# Reading the interface between a minibinder and a ferredoxin

Our target is a ferredoxin from Desulfosarcina widdelii: MSKKKLKVITERCVGCRICELACSMSHFNGAFNYRNGLIRVESNRDFGLNKSIKNIDRPHICIQCDPAPCIEICPVDAFDMNEQLHISIVDQENCIGCEQCINECPYDVMTLCRENEEAKALKCDLCGGEPRCVLYCPVGALVYE

Our starting minibinder has 63 residues: GGYYKYFSEDEMLKILIPLFYEYREEFKNIEEAKEFIRYQKRRVHRKFRRLYRRFLREIDKQQ

Predicted complex (target, then binder):
């Protein structure tokens, strides 16, 4: 049982968005900002039977789709498999910055990362095996197990 | 088991400060980091706005 998977326990999320900070800071490659984050908290309101407004917060992460729309749409086959982590990552030298993978991601958790005037696609790399979003989540809404 | 600890504002701030310091040496433009934190402050539930204000103040102390 060596294969770990990043998971979301949505009902635990409180909407503090610390995971977005952690993800963006850990993927800071010359430019920190919200556009370098690979986790996205969706905040919704629940208008159910009670009359109060409830906020429902959902972290969205890369779930390593199979089949993977991002891989299938890539015109230059810029996705490499990290076999130790069992994930795909974008090869920054082969990527041409066309954004097709970003547009096809059903969870909208890919982004462009600009370095040296080149914009390349980026997806979750599990921070090399120790996801910072898990480490810094105060309520255990993100787990890697 | 199934019980998760409540995190007070102070406890959450104690999470945010080490997060900032882990990556402090990699920042070229701390103002972009602060602007993102201000953006998050506007998007979070009202109960977290003071947390983010205090976080920004702590970052300013460290410059």
């Amino acid at each position: 049982m060596s294969k770990k998977k990043l998971k979301v326990i949505t009902e635990r999320c409180v909407g503090c968005r610390i995971c977005e900070l952690a993800c963006s800071m850990s993927h800071f490659n010359g430019a920190f900002n919200y556009r370098n984050g690979l986790i996205r908290v969706e905040s919704n309101r629940d208008f159910g039977l009670n009359k109060s407004i409830k906020n429902i917060d959902r972290p969205h992460i890369c779930i390593q789709c199979d089949p993977a729309p991002c891989i299938e749409i890539c015109p230059v086959d810029a996705f490499d498999m990290n076999e130790q982590l069992h994930i795909s990552i974008v090869d920054q030298e082969n990527c041409i910055g066309c954004e097709q993978c970003i547009n096809e991601c059903p969870y909208d958790v890919m982004t462009l990362c600009r370095e040296n005037e080149e914009a390349k696609a980026l997806k979750c790399d599990l921070c090399g095996g120790e996801p910072r979003c898990v480490l810094y989540c105060p309520v255990g809404a993100l787990v890697y197990e | 088991g199934g019980y998760y600890k409540y995190f007070s504002e102070d406890e959450m701030l104690k999470i945010l400060i080490p997060l900032f310091y882990e990556y402090r040496e990699e920042f070229k433009n701390i103002e972009e980091a602060k602007e993102f934190i201000r953006y998050q402050k506007r998007r979070v539930h009202r109960k977290f706005r003071r947390l983010y204000r205090r976080f920004l103040r702590e970052i300013d102390k460290q410059q």

The site centres on a target helix carrying I18, L21, A22 and M25, with Y136 and P138 nearby. Around this nonpolar surface lie the target's V14 to R17 loop, aromatic F32 and Y34, and charged E20 and R132.

Every structure and binding effect here is computed, with none measured in a laboratory. Each variant makes substitutions in the best binder so far, the baseline.

## 1. F36I/H45E

How does F36I/H45E compare with the starting design?

Result: It is predicted to outperform the starting design, and becomes the baseline. In binder helix 3, I36 keeps target L21, F32 and Y34 and trades S24 for F28. Binder loop residue E45 hydrogen-bonds to target N55, though it sits near like-charged D57. Better packing or the new bond could be responsible.

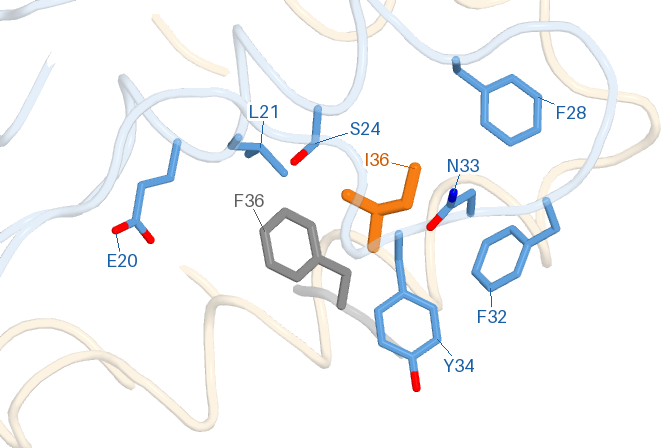
F36I near target L21, F28, F32 and Y34, with the old side chain gray, the new orange and the target blue. In every panel, a dashed line is a polar contact in that particular model; some don't hold up in repeat predictions, and the text doesn't count them.

## 2. L19K/I37L

Would L19K/I37L leave binding unaffected?

Result: No, predicted binding drops sharply. In the baseline, helix 2's L19 lies against target L21, A22, M25 and Y136, and binder I37 meets target M25. The variant cannot be placed reliably, plausibly because lysine brings a charge into this nonpolar patch.

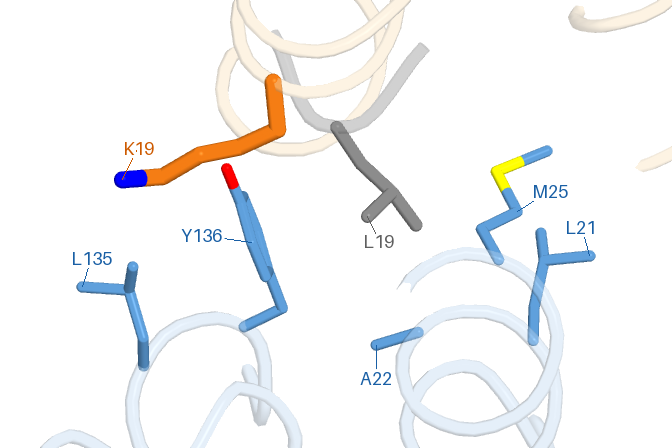
L19K overlaid on the baseline pose, near target L21, A22, M25 and Y136.

## 3. I15A/E35Y

What consequence does I15A/E35Y have?

Result: Modelled binding becomes weaker. Binder I15, in helix 2, covers target Y136 and P138, whereas alanine only grazes Y136. In helix 3, binder Y35 loosens the contact that glutamate makes with target F32. Either loss of packing could matter.

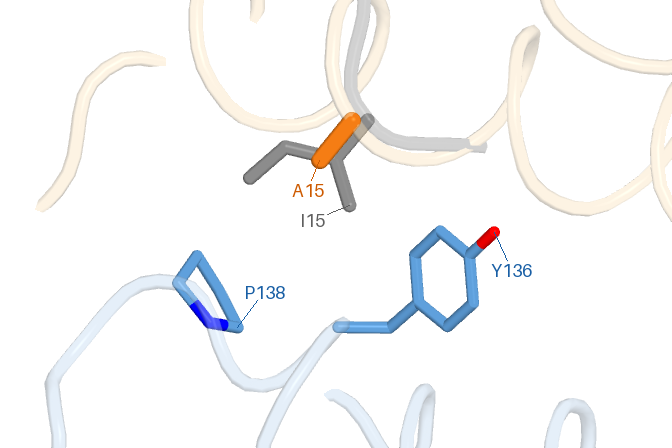
I15A beside target Y136 and P138.

## 4. L16N/L19Q

In short, what should we expect from L16N/L19Q?

Result: It is expected to diminish binding greatly. No dependable pose emerges once amides replace the helix 2 leucines covering target I18 and the patch around L21. Even uncharged polar groups seem poorly suited here.

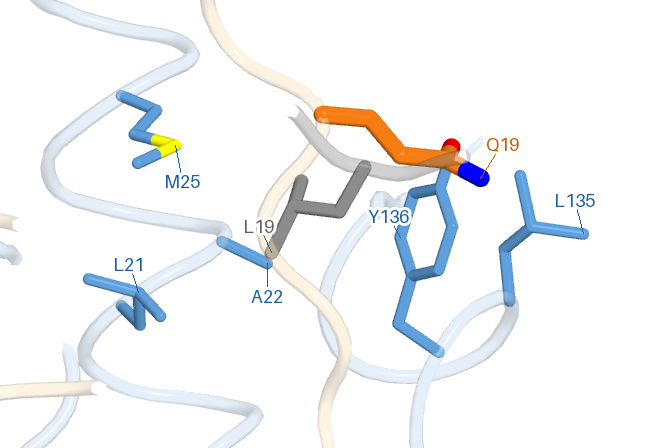
L19Q overlaid on the baseline pose, near target L21, M25 and Y136.

## 5. E32Y/I36K

Any penalty or bonus from E32Y/I36K?

Result: A large predicted penalty. Both original helix 3 residues touch target F28, and binder I36 also meets target L21, F32 and Y34. The variant's placement is uncertain, perhaps because burying lysine among these side chains is costly.

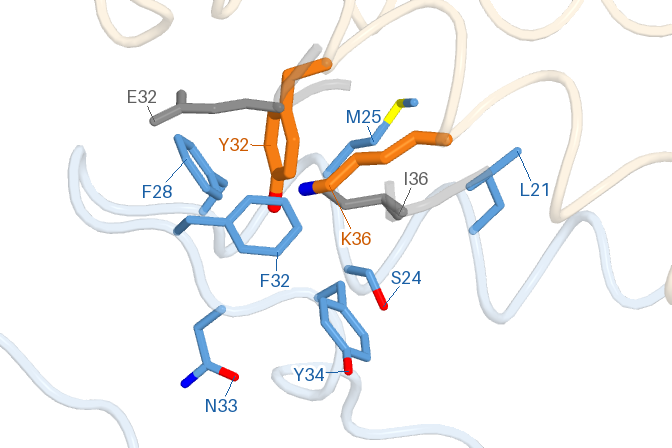
E32Y/I36K overlaid on the baseline pose, near target F28, F32 and Y34.

## 6. G1N/G2H

How does G1N/G2H compare with the baseline?

Result: It is predicted to perform far worse. At the binder's N-terminus, position 1 still has no stable contact, while H2 bonds to the backbone of target N55. The binder shifts, parting its M12 from target P138 and its I15 from target Y136. A new hydrogen bond may not repay lost packing.

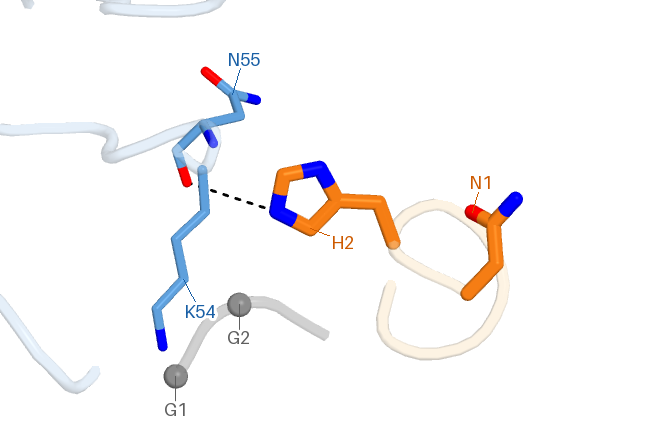
G1N/G2H near target K54 and N55, with the old binder overlaid on the new pose.

## 7. E35Y/F48V

Is it true that E35Y/F48V leaves binding unchanged?

Result: No, computed binding falls steeply. Binder F48, in helix 4, rests on target V14, G15 and C16. The variant docks differently, with V48 against target F32 and binder Y35 disengaged. Since E35Y does not move the binder in variant 3, losing the phenylalanine ring is the likelier cause.

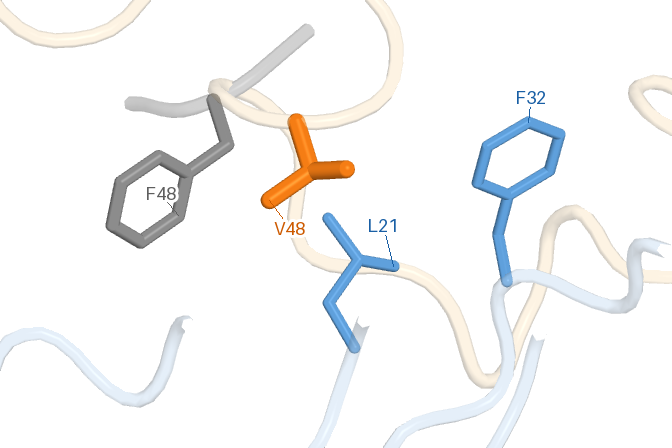
F48V near target L21 and F32, with the old binder overlaid on the new pose.

## 8. I36F/I37A

What does I36F/I37A do to binding?

Result: Predicted binding becomes much weaker. The restored binder F36 regains target S24 but gives up F28, while binder A37 no longer reaches target M25. Binder F27 and E32 also leave target F28, suggesting that this whole corner packs less well.

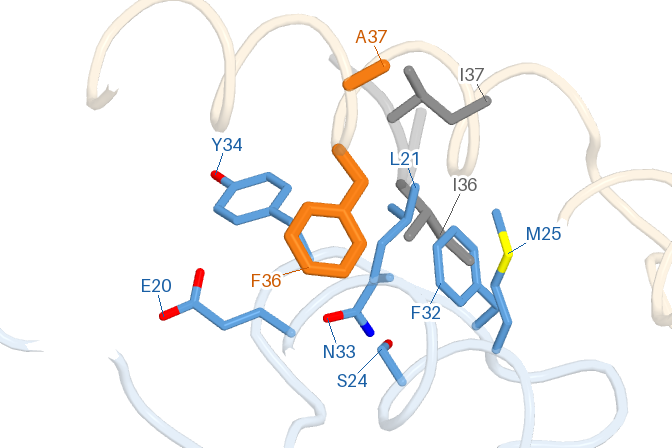
I36F/I37A beside target L21, S24, M25, F32 and Y34.

## 9. M12K/R43W

Briefly, what is the expected effect of M12K/R43W?

Result: Binding is expected to fall greatly. Binder K12, in helix 2, loses methionine's contact with target P138. In helix 3, binder R43 forms a salt bridge with target E20 and a backbone hydrogen bond with R17, whereas tryptophan merely brushes R17. Both losses may contribute.

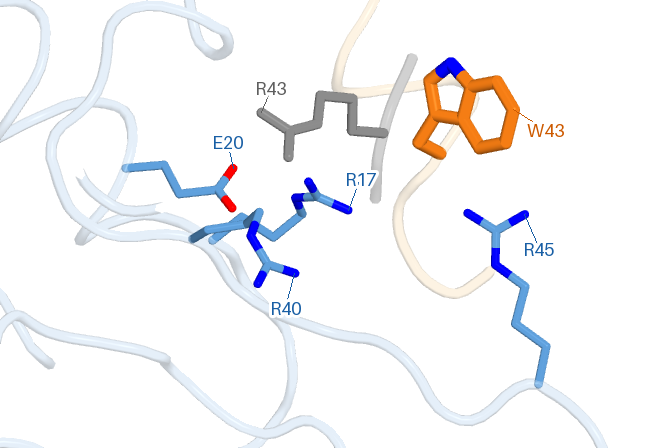
R43W near target R17, E20, R40 and R45.

## 10. I15Q/V44H

Is there a cost or a benefit to I15Q/V44H?

Result: A heavy predicted cost. Binder Q15 only skims target Y136 and P138. Binder loop residue H44 adds a bond to the backbone of target C16, but the pose shifts, and binder Q40 and R43 lose their hydrogen bonds to target R17. Looser packing and a bulkier loop could each play a part.

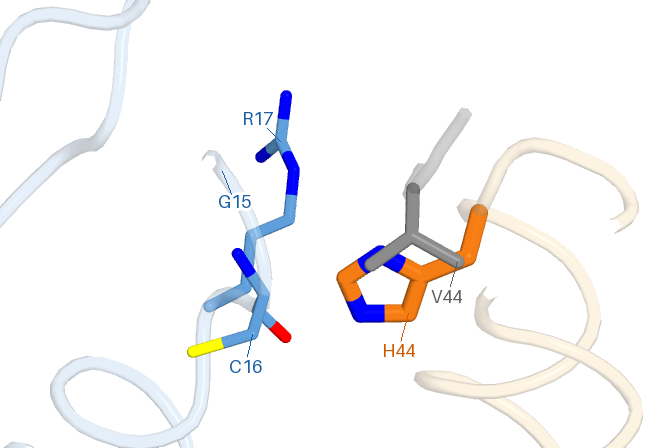
V44H beside target G15, C16 and R17.

## 11. Y23F/Q40E

How does Y23F/Q40E fare against the baseline?

Result: It is predicted to outperform the baseline, and both substitutions are carried forward. In helix 2, binder F23 stays on target M25 and S26, and rests against R132 instead of hydrogen-bonding to it. In helix 3, binder E40 keeps target L21 but loses hydrogen bonds to R17 and E20, and brings a like charge near E20. These contacts do not explain the gain.

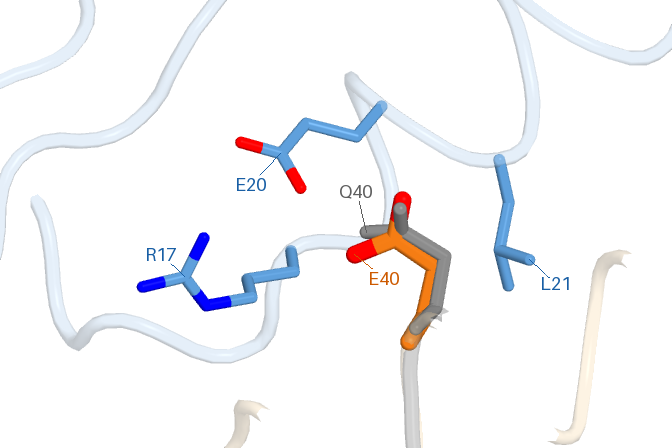
Q40E beside target R17, E20 and L21.

## 12. E32Y/F48M

Would binding stay the same with E32Y/F48M?

Result: No, it is predicted to drop. Binder Y32 reaches target F32 as well as F28, but binder I36 loses that F28 contact. Binder M48 retains only C16 of the target loop, suggesting that a flexible chain covers it less well than a ring.

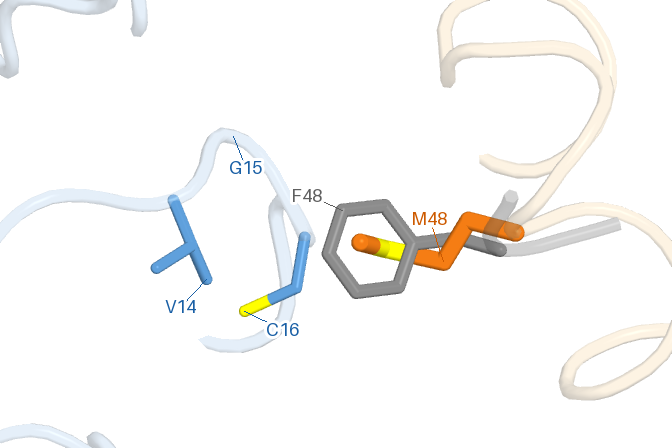
F48M beside target V14, G15 and C16.

## 13. F7G/I30V

What follows from F7G/I30V?

Result: Modelled binding is about unchanged. Glycine removes the contact between binder loop residue F7 and target P138, while position 30 in helix 3 has no lasting contact either way. The ring may be dispensable because binder M12 and I15 also cover that proline.

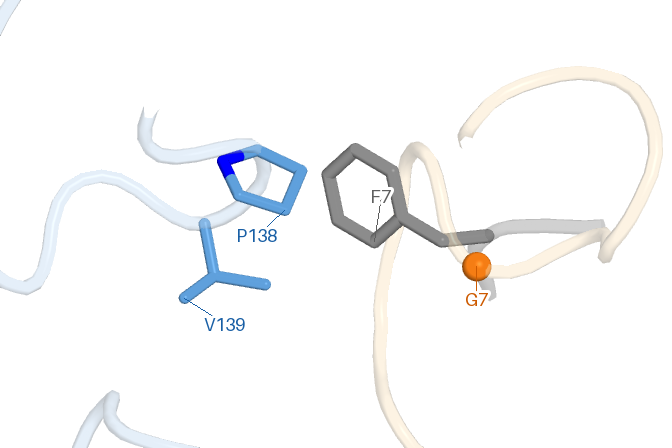
F7G near target P138 and V139.

## 14. L19D/E40N

What should L19D/E40N do?

Result: It is expected to weaken binding severely. Both original residues touch target L21, and the variant finds no trustworthy pose. Aspartate at binder position 19 is the likely problem, since a carboxylate gives up water reluctantly, though its effect is not isolated.

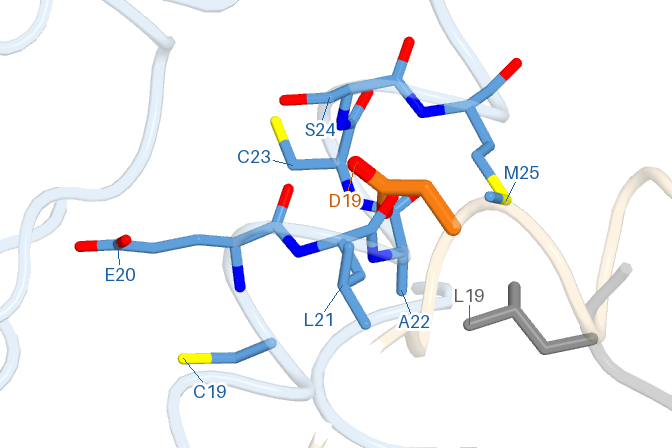
L19D overlaid on the baseline pose, near target L21, A22 and M25.

## 15. P18Y/E35H

Does P18Y/E35H bring a penalty or a bonus?

Result: A large computed penalty. In helix 2, binder Y18 meets target Y136 more fully than proline does, but the binder docks differently. In this baseline, binder E35 hydrogen-bonds to target Y34 and pairs with target R35. Histidine does neither, which may outweigh the added packing.

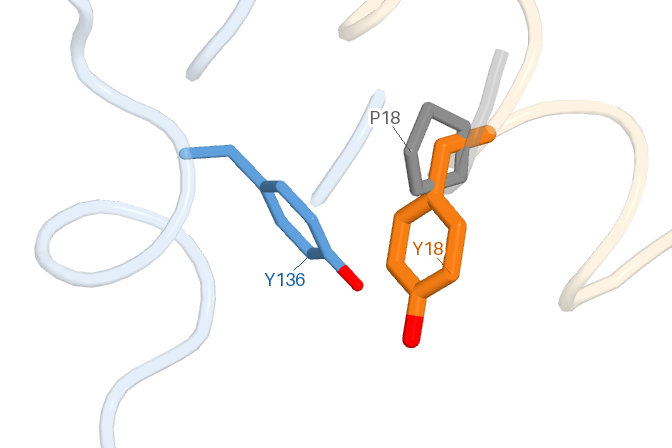
P18Y beside target Y136.

## 16. F7V/I37V

How does F7V/I37V measure up to the baseline?

Result: It is predicted to be about level with the baseline, which stays. Binder V7 retains target P138 and adds V139, while binder V37 touches target L21 and M25 only lightly. Smaller nonpolar side chains seem acceptable in this pairing.

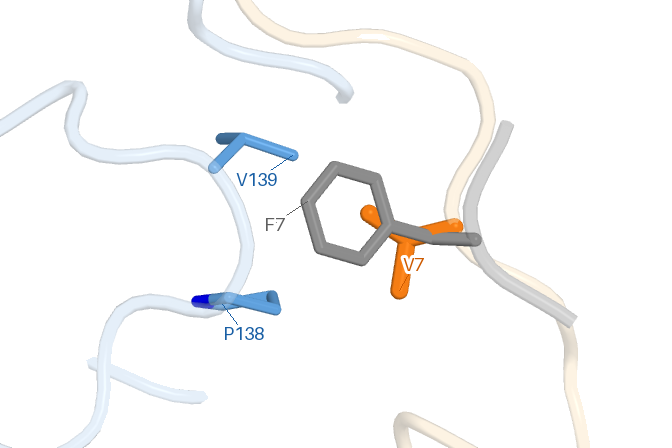
F7V beside target P138 and V139.

## 17. Y39L/R49L

Is binding indifferent to Y39L/R49L?

Result: No, predicted binding drops greatly. In helix 3, binder Y39 lies on target Y34 and R35 and bonds to the latter's backbone, whereas leucine scarcely reaches R35. Binder L49 removes a like charge near target R45, yet the pose shifts and binder L19 leaves target L21. Losing the tyrosine may outweigh any electrostatic relief.

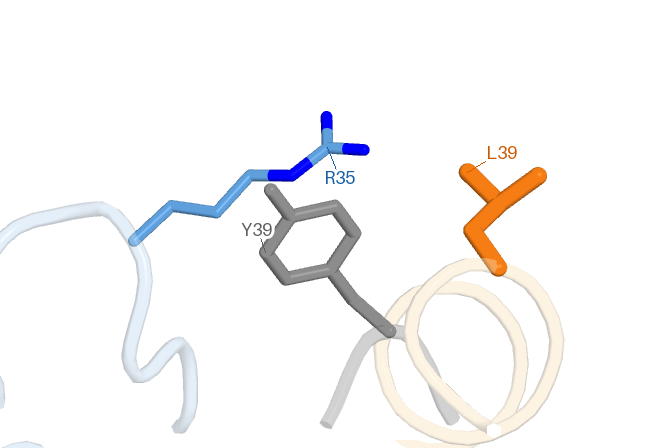
Y39L near target R35, with the old binder overlaid on the new pose.

## 18. L16S/L19V

What consequence does L16S/L19V have?

Result: Computed binding becomes far weaker, with no reliable pose. Serine is a small, polar partner for target I18, and valine may be too short to span target L21, A22, M25 and Y136. Both also favor helices less than leucine does, and we cannot separate their effects.

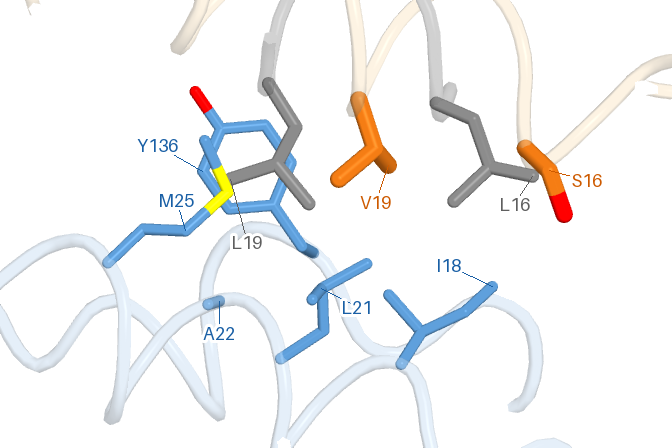
L16S/L19V overlaid on the baseline pose, near target I18, L21, M25 and Y136.

## What this target wants

The best design is variant 11, which carries Y23F/F36I/Q40E/H45E and is predicted to bind far better than the start: GGYYKYFSEDEMLKILIPLFYEFREEFKNIEEAKEIIRYEKRRVERKFRRLYRRFLREIDKQQ

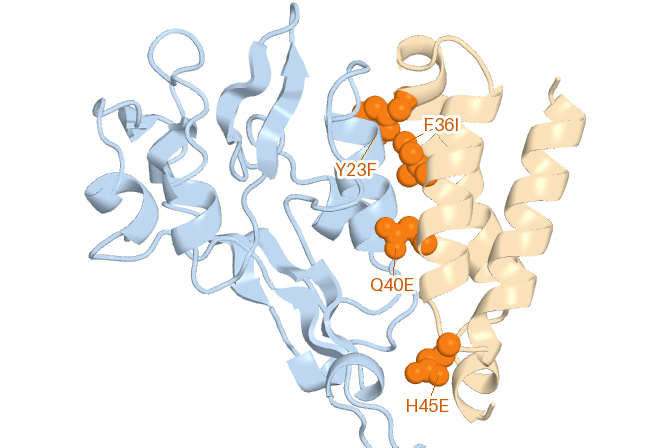
The final complex, with the target pale blue, the binder pale orange and Y23F/F36I/Q40E/H45E as orange spheres.

The predictions favor a nonpolar face on binder helix 2: I15 against target Y136 and P138, L16 against target I18, and L19 and F23 around target M25. In helix 3 they favor isoleucine at 36 beside the target's aromatics, and isoleucine or valine at 37. In helix 4, they favor the F48 ring over target V14 to C16.

Around that core, the favored polar contacts are binder R43 with target E20, and binder E35 and Y39 with target Y34 and R35. Glutamates at binder positions 40 and 45 belong to improving pairs, but their individual worth is unknown. Binder positions 7 and 30 appear tolerant.

The predictions argue against charged or polar residues at binder positions 15, 16, 19 and 36, against shrinking the main packing residues, and against additions at the edge that displace the binder. Because all substitutions come in pairs, each single-position preference remains an inference.